Client: The target is a YlbF family regulator from a Clostridiales bacterium: MEIMQAAEQLGRAIKESELYRRFESAKSAYENDQTLMGYLGEYQADKKTLERAGQMEEVDTHLVDTLNERIDELYKLVTENPVYIEYVGAQEAVNRLMEEVNIKITHTITGRMPCSHGCADCASCHHEHE

The starting nanobody, numbered sequentially like the target, is: QVQLQESGGGLVQAGGSLRVSCAASGRTDVIYVSAWFRQAPGKEREFLAAMNILGRTKYGDSVRGRFTISRDYAKNSVDLQLDGLRPEDTAVYYCAASPGLVVSGFSSEYDYWGQGTQVTVSS

In silico complex, binder last:
Amino acid sequence: MEIMQAAEQLGRAIKESELYRRFESAKSAYENDQTLMGYLGEYQADKKTLERAGQMEEVDTHLVDTLNERIDELYKLVTENPVYIEYVGAQEAVNRLMEEVNIKITHTITGRMPCSHGCADCASCHHEHE
Amino acid sequence: QVQLQESGGGLVQAGGSLRVSCAASGRTDVIYVSAWFRQAPGKEREFLAAMNILGRTKYGDSVRGRFTISRDYAKNSVDLQLDGLRPEDTAVYYCAASPGLVVSGFSSEYDYWGQGTQVTVSS
């Protein structure tokens, strides 16, 4: 099997996986959630207003405090939103799958497993050579 | 509908610093994640950093600790501070953006791309 043909088959397997389908579903839910989109739009606008207010020679501290309170509230509304949580979680699952794929490929090529902190922290480095 | 323009590239000596900026225009209200990539001649495009509007970041392994991504909400720009530059950092630096919130190192996740700015690091 040629290298590029194998890579294409791997890509199809990933795309058809349950983990990747979960991510696609979560991404679609995110894109269509008008409440979440509203919070994100307001968050961005308030951050912009806050930065502009801080650049003025006379800083309106009441405006700054009000904006900071609303920005904090919007951050919580977004990060506690179930659609946001599922979207981030699904992405993390795909990221872990991609890491596992990389580990498998590296192990097949070299007989070794990647070490996250170096060989001193990874006893399997010596085992894989045998 | 969304246009990205990089600036701040140029010639710098090894060990020096540059700041590259990505300005967005058009429908910028739908851009929630921005990223920087680079491509040297004869090499594949390489992920450098990404940041979403909530402040979440991701860095490429080769540049961790040397490059810093930041967002200027007032200017609607995303900047990359390049410190400790080496001749190997010579490349065209590209800005990318997406309406998603997920910071990703995969170029296929980004819908909009700038034309690039040349960074050249002399020895």
């Amino acid at each position: 099997m040629e290298i590029m043909q194998a890579a294409e088959q791997l890509g199809r397997a990933i795309k058809e996986s349950e983990l990747y389908r979960r991510f696609e579903s979560a991404k679609s839910a995110y894109e269509n959630d008008q409440t979440l989109m509203g919070y994100l739009g307001e968050y961005q606008a308030d951050k912009k207003t806050l930065e502009r207010a801080g650049q003025m020679e006379e800083v309106d501290t009441h405006l700054v405090d009000t904006l900071n309170e609303r920005i904090d509230e919007l951050y919580k509304l977004v990060t506690e939103n179930p659609v946001y949580i599922e979207y981030v979680g699904a992405q993390e699952a795909v990221n872990r799958l991609m890491e596992e794929v990389n580990i498998k490929i590296t192990h097949t090529i070299t007989g070794r497993m990647p070490c996250s902190h170096g060989c001193a922290d990874c006893a399997s480095c010596h085992h894989e050579h045998e | 509908q969304v246009q990205l323009q990089e600036s701040g590239g140029g010639l710098v000596q090894a060990g020096g610093s540059l700041r590259v900026s990505c300005a967005a225009s058009g429908r910028t209200d739908v851009i929630y994640v921005s990223a920087w990539f680079r491509q040297a001649p004869g090499k594949e495009r390489e992920f450098l950093a990404a940041m979403n509007i909530l402040g979440r970041t991701k860095y490429g392994d080769s540049v961790r600790g040397r490059f810093t991504i930041s967002r200027d909400y007032a200017k609607n720009s995303v900047d990359l501070q390049l410190d400790g530059l080496r001749p190997e950092d010579t490349a065209v630096y590209y800005c990318a953006a997406s309406p998603g919130l997920v910071v990703s190192g995969f170029s296929s996740e980004y819908d909009y791309w700038g034309q690039g700015t040349q960074v050249t690091v002399s020895s």

Consultant: Every structure and outcome here is a computer prediction, not a laboratory measurement.

Client: If the first step makes Tyr32Val in the binder's CDR1, does binding suffer?

Consultant: No, it is predicted to hold steady. Tyr32 rests against the target's Leu40, whereas the smaller valine only grazes target Tyr30, so the ring seems dispensable. The starting design remains the baseline.

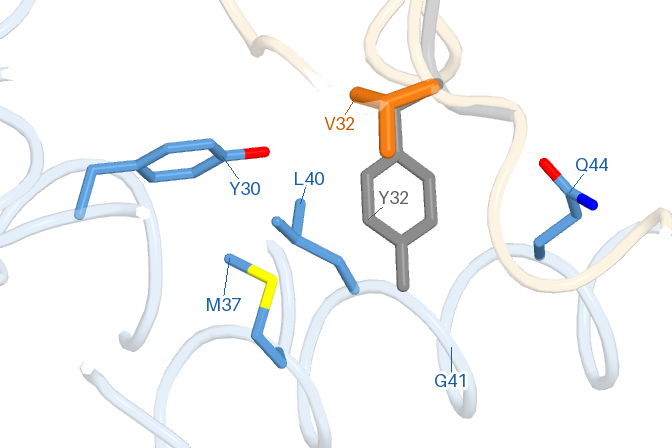
Tyr32Val near target Tyr30 and Leu40, with the old side chain gray, the new one orange and target residues blue. Only one of the repeated predictions is pictured each time, with dashes for its possible hydrogen bonds; the text goes by what most predictions agree on, which may be fewer bonds.

Client: Imagine the baseline with Gly100Asn and Leu101Lys in CDR3. How does affinity compare?

Consultant: Predicted affinity is far lower, so neither is kept. Gly100 lies lightly against target Tyr30 and Tyr87, and Leu101 nestles among target Tyr30, Leu40 and Tyr84. The variant has no reliable pose. A charge in that greasy patch could be costly, as could replacing glycine, but the effects cannot be separated.

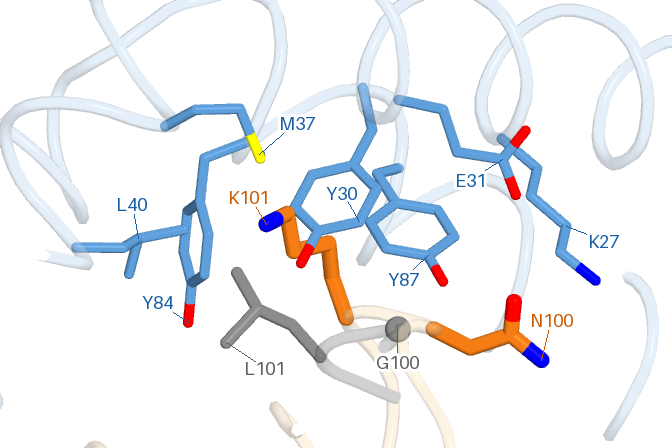
Gly100Asn and Leu101Lys overlaid on the earlier pose, near target Tyr30, Leu40, Tyr84 and Tyr87.

Client: Do Leu54Lys in CDR2 and Gly100Leu weaken or strengthen the grip?

Consultant: They greatly weaken the modelled grip and are discarded. Leu54 sits against the target's Tyr43, Tyr75 and Tyr84, a plausibly poor home for a charge, while leucine at 100 may crowd the loop. With no dependable pose, both explanations are guesses.

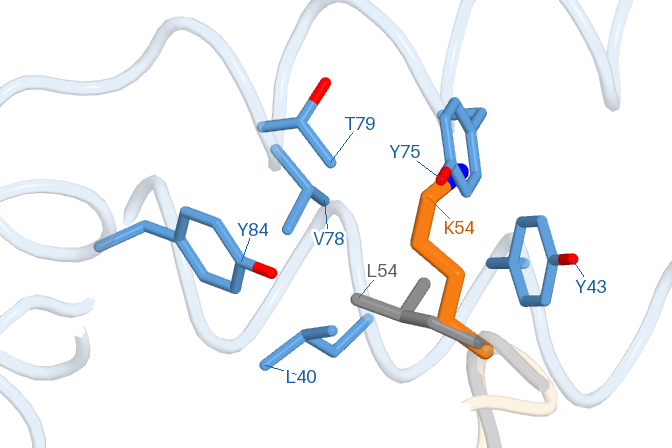
Leu54Lys overlaid on the earlier pose, near target Tyr43, Tyr75 and Tyr84.

Client: Which way do Leu54Asn, Gly100Lys and Leu101Gly shift affinity?

Consultant: Sharply downward in the prediction, and the baseline stands. Again no trustworthy pose emerges. The binder gives up both leucines that meet the target's aromatic surface, which probably hurts, though Gly100 changes too.

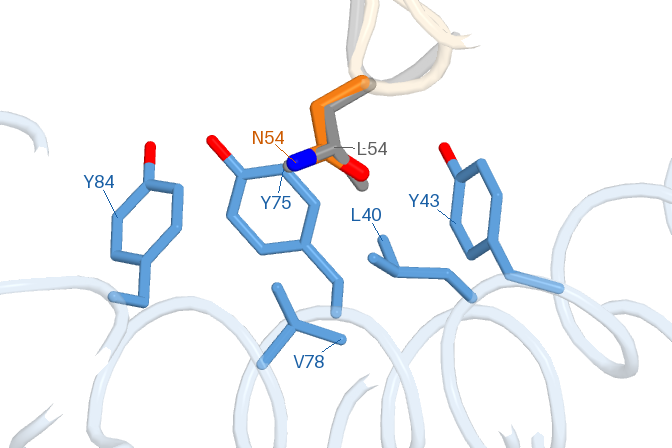
Leu54Asn overlaid on the earlier pose, near target Tyr43, Tyr75 and Tyr84.

Client: How would you characterise Glu109Phe in CDR3?

Consultant: Neutral for predicted binding, so it is not adopted. Glutamate forms a salt bridge with target Lys27; phenylalanine instead leans on target Gln91 and Asn95. The new packing may roughly repay the lost charge pair.

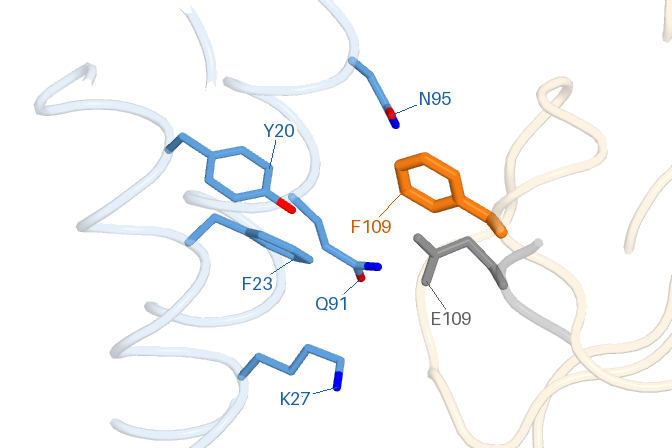
Glu109Phe near target Lys27, Gln91 and Asn95.

Client: Is Tyr32Glu a gain-of-affinity change?

Consultant: No, it reduces predicted affinity and is dropped. Glutamate trades packing on target Leu40 for a hydrogen bond to target Tyr30. Meanwhile, binder Pro99 loses its backbone hydrogen bond to Tyr30, and binder Leu101 leaves Leu40. Since valine is tolerated, the trouble may be the negative charge rather than the missing ring.

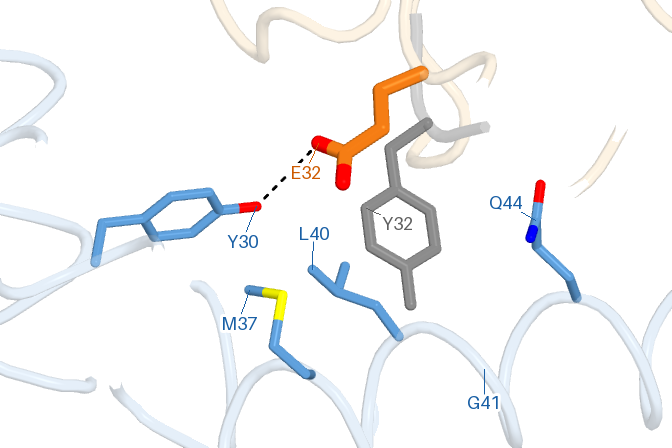
Tyr32Glu near target Tyr30 and Leu40.

Client: With Ile53Val in CDR2, plus Val102Gly and Phe106Tyr in CDR3, does binding suffer?

Consultant: No, it is expected to stay level, and the baseline is unchanged. Ile53 meets target Leu40 and Gln44, while valine meets Tyr43 and Gln44. Gly102 keeps only a trace of valine's contact with target Tyr87 and Gln91, and either ring at 106 covers target Met98. The side chain at 102 appears nonessential in this combination.

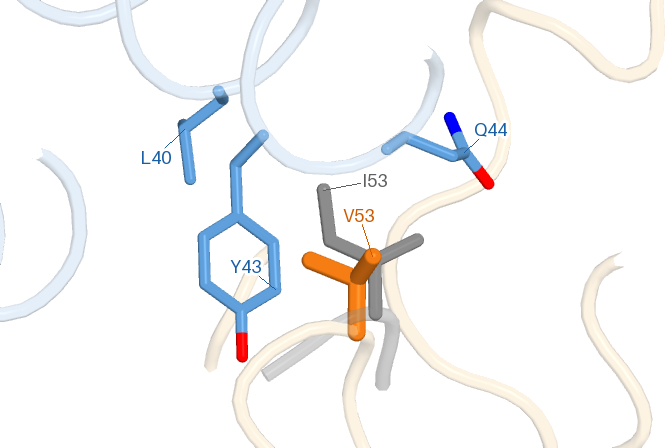
Ile53Val near target Leu40, Tyr43 and Gln44.

Client: Picture a version differing only by Tyr32Asn and Phe106Val. How does it compare?

Consultant: Computed affinity is comparable, and neither carries forward. Asparagine swaps target Leu40 for a hydrogen bond to target Tyr30, Val106 loses target Met98, and binder Leu54 slips off target Tyr84. Asparagine bonds to the same partner as glutamate without an evident penalty, again suggesting charge matters at 32.

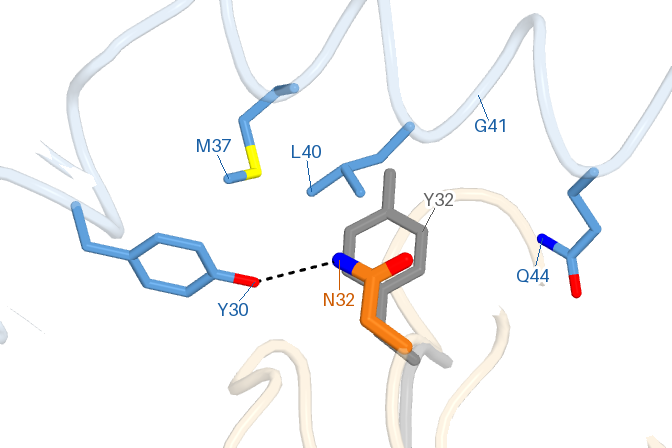
Tyr32Asn near target Tyr30 and Leu40.

Client: Do Arg56Lys in CDR2 and Phe106Ser loosen or tighten the grip?

Consultant: Neither, in the model, so the baseline stays. Arginine's salt bridge to target Glu92 and phenylalanine's contact with target Met98 both vanish, and the replacements find no lasting partners. Those contacts apparently contribute little, perhaps because exposed salt bridges compete with water and Met98 is peripheral.

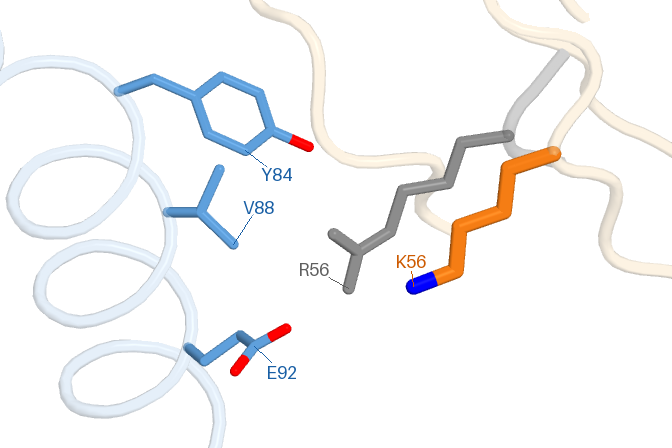
Arg56Lys near target Tyr84, Val88 and Glu92.

Client: Predict the direction in which Ile53Pro moves affinity.

Consultant: Likely downward, so isoleucine stays. Isoleucine presses on target Leu40 and Gln44, but proline merely brushes Tyr43 and Gln44. Binder Ile31 replaces Tyr32 against Leu40, and binder Pro99 loses its bond to target Tyr30. Proline's constrained backbone may distort CDR2 and disturb neighbouring loops.

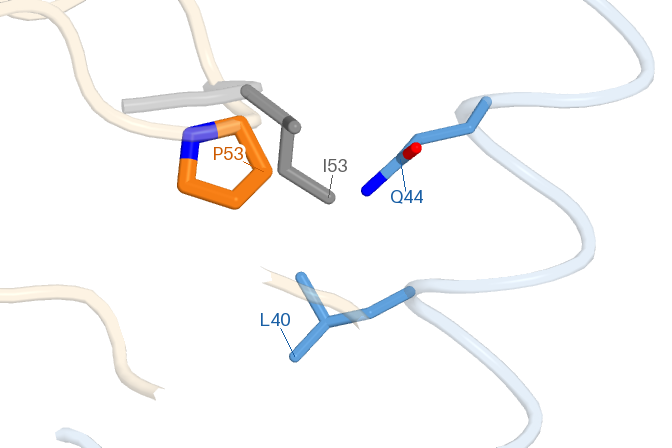
Ile53Pro near target Leu40 and Gln44.

Client: What is the effect of Gly100Asn, Leu101Asn and Phe106Tyr together?

Consultant: Unfavourable: predicted binding suffers, and they are set aside. Asn100 skims target Lys27, Tyr30, Glu31 and Tyr87. Asn101 still touches target Tyr30 and Leu40 and makes a backbone hydrogen bond to Tyr30, but it lacks leucine's contact with Tyr84, and binder Pro99's bond disappears. Tyr106 stays on target Met98 and was tolerated earlier, so suspicion falls on 100 and 101.

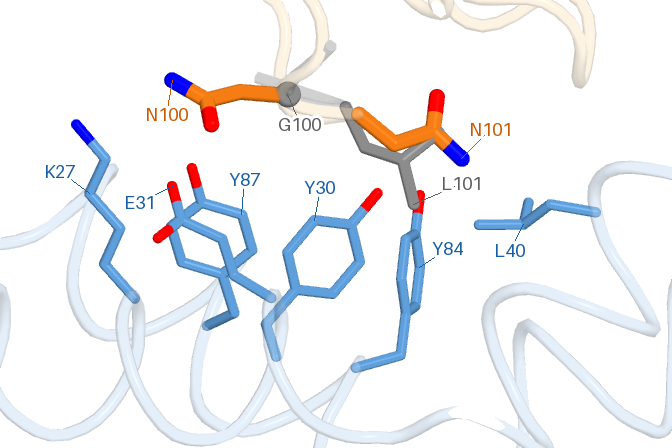
Gly100Asn and Leu101Asn near target Tyr30, Leu40, Tyr84 and Tyr87.

Client: Does combining Leu54Phe with Ser104Thr and Glu109Phe in CDR3 gain affinity?

Consultant: Yes, predicted affinity improves, and all three enter the baseline. Phe54 keeps target Tyr43 and Tyr75 and exchanges Tyr84 for Val78; a larger hydrophobic side chain may fill that patch better. Thr104 hydrogen-bonds to target Asn95, where serine had no steady partner. Phe109 gives up the Lys27 salt bridge to lie against target Phe23, Gln91 and Val94.

Elsewhere, binder Ile31 gains a backbone hydrogen bond to target Gln44, Ile53 moves from target Leu40 to Tyr43, and Phe106 reaches target Glu99. Glu109Phe was neutral alone, so the gain seems to need at least one of the other changes.

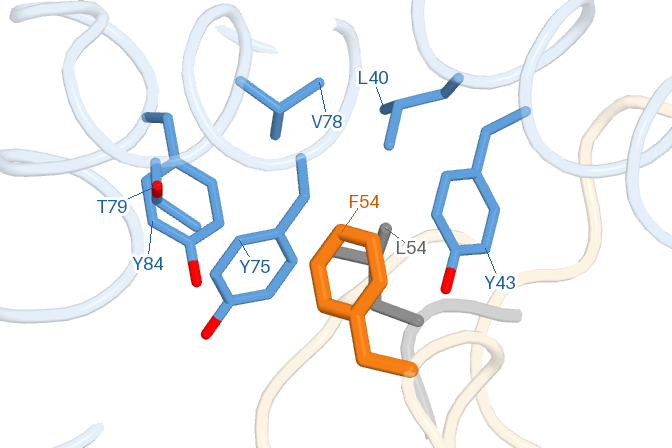
Leu54Phe near target Tyr43, Tyr75, Val78 and Tyr84.

Client: If the next step makes Ile53Leu and Thr104Ile, does binding suffer?

Consultant: Yes, by prediction, so both are left behind. Leu53 retains target Tyr43 and Gln44, but Ile104 has no hydroxyl to bond with target Asn95 and rests on Gln91 instead. Binder Ile31 loses its bond to Gln44, and Phe109 leaves Gln91. Either the lost polar group or the different branching at 53 could be responsible.

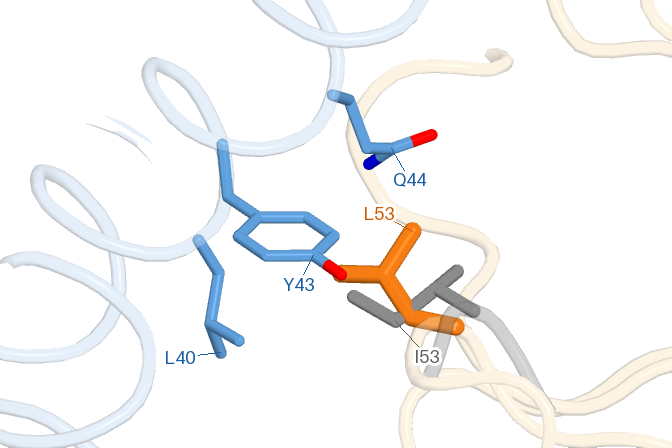
Ile53Leu near target Leu40, Tyr43 and Gln44.

Client: Suppose the baseline takes Tyr32Arg and Thr104Asn. How does affinity compare?

Consultant: Expected affinity is higher, making this the new baseline. Tyr32 simply lies against target Leu40 and Gln44. Arginine keeps the Leu40 contact and hydrogen-bonds to both Tyr30 and Gln44, a good use of its long stem and polar tip. Asn104 preserves the bond to target Asn95, while binder Phe109 loses target Gln91. Arginine's added bonds are a plausible cause, but it is not tested alone.

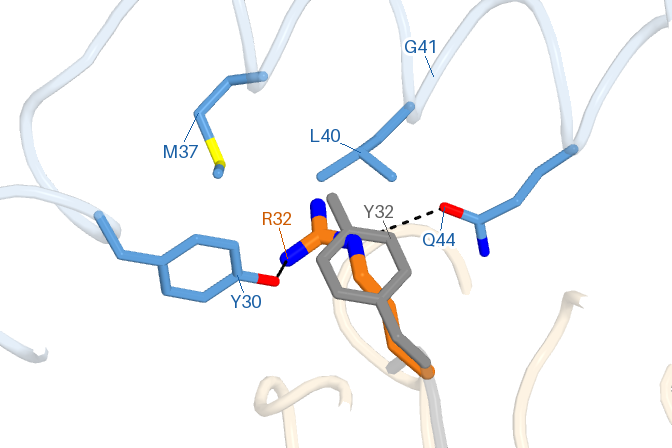
Tyr32Arg near target Tyr30, Leu40 and Gln44.

Client: Does Asn52Asp in CDR2 weaken or strengthen the grip?

Consultant: It strengthens the predicted grip and joins the baseline. Neither side chain steadily touches the target, so direct contacts do not explain this. However, binder Ile53 regains target Leu40, Phe54 adds target Thr79, and Leu101 adds target Tyr87, hinting at better-seated loops.

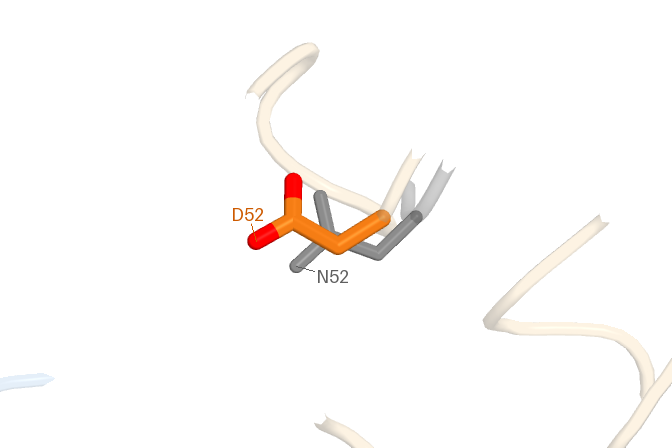
Asn52Asp, with no target residue close enough to be drawn.

Client: Which design is best overall?

Consultant: The current baseline, carrying Tyr32Arg, Asn52Asp, Leu54Phe, Ser104Asn and Glu109Phe relative to the start. It is predicted to bind far better, with a confidently modelled interface: QVQLQESGGGLVQAGGSLRVSCAASGRTDVIRVSAWFRQAPGKEREFLAAMDIFGRTKYGDSVRGRFTISRDYAKNSVDLQLDGLRPEDTAVYYCAASPGLVVNGFSSFYDYWGQGTQVTVSS

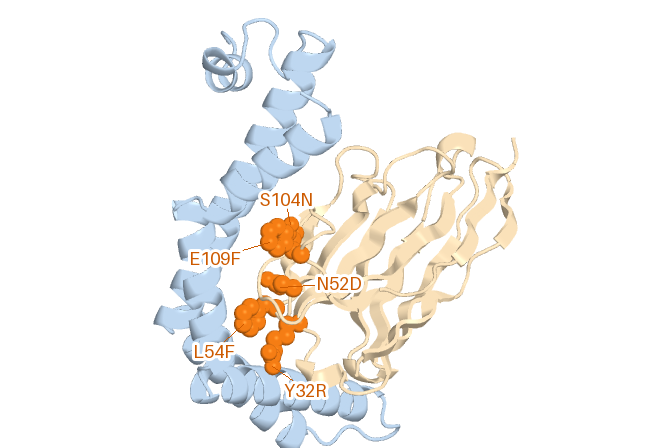
The final complex, with the target pale blue, the binder pale orange and side chains that differ from the start as orange spheres.

Client: What does this target want from a binder?

Consultant: The predictions favour hydrophobic side chains against its tyrosine-rich helices. Binder Phe54 covers target Tyr43, Tyr75, Val78, Thr79 and Tyr84; binder Leu101 meets target Tyr30, Leu40, Tyr84 and Tyr87; and binder Ile53 lies on target Leu40, Tyr43 and Gln44.

Around that core, they favour arginine at binder position 32, bridging target Tyr30 and Gln44, a hydrogen-bonding side chain at 104 for target Asn95, and aspartate at 52, apparently acting indirectly. Binder positions 56, 102, 106 and 109 look more forgiving. Framework Tyr73 and Ala74 also contact the target around Glu51, but their importance is untested.

The predictions disfavour glutamate at 32 and proline at 53. They also disfavour variants that put polar or charged residues at 54 or 101 or replace Gly100, although those changes always come together, leaving their individual costs uncertain.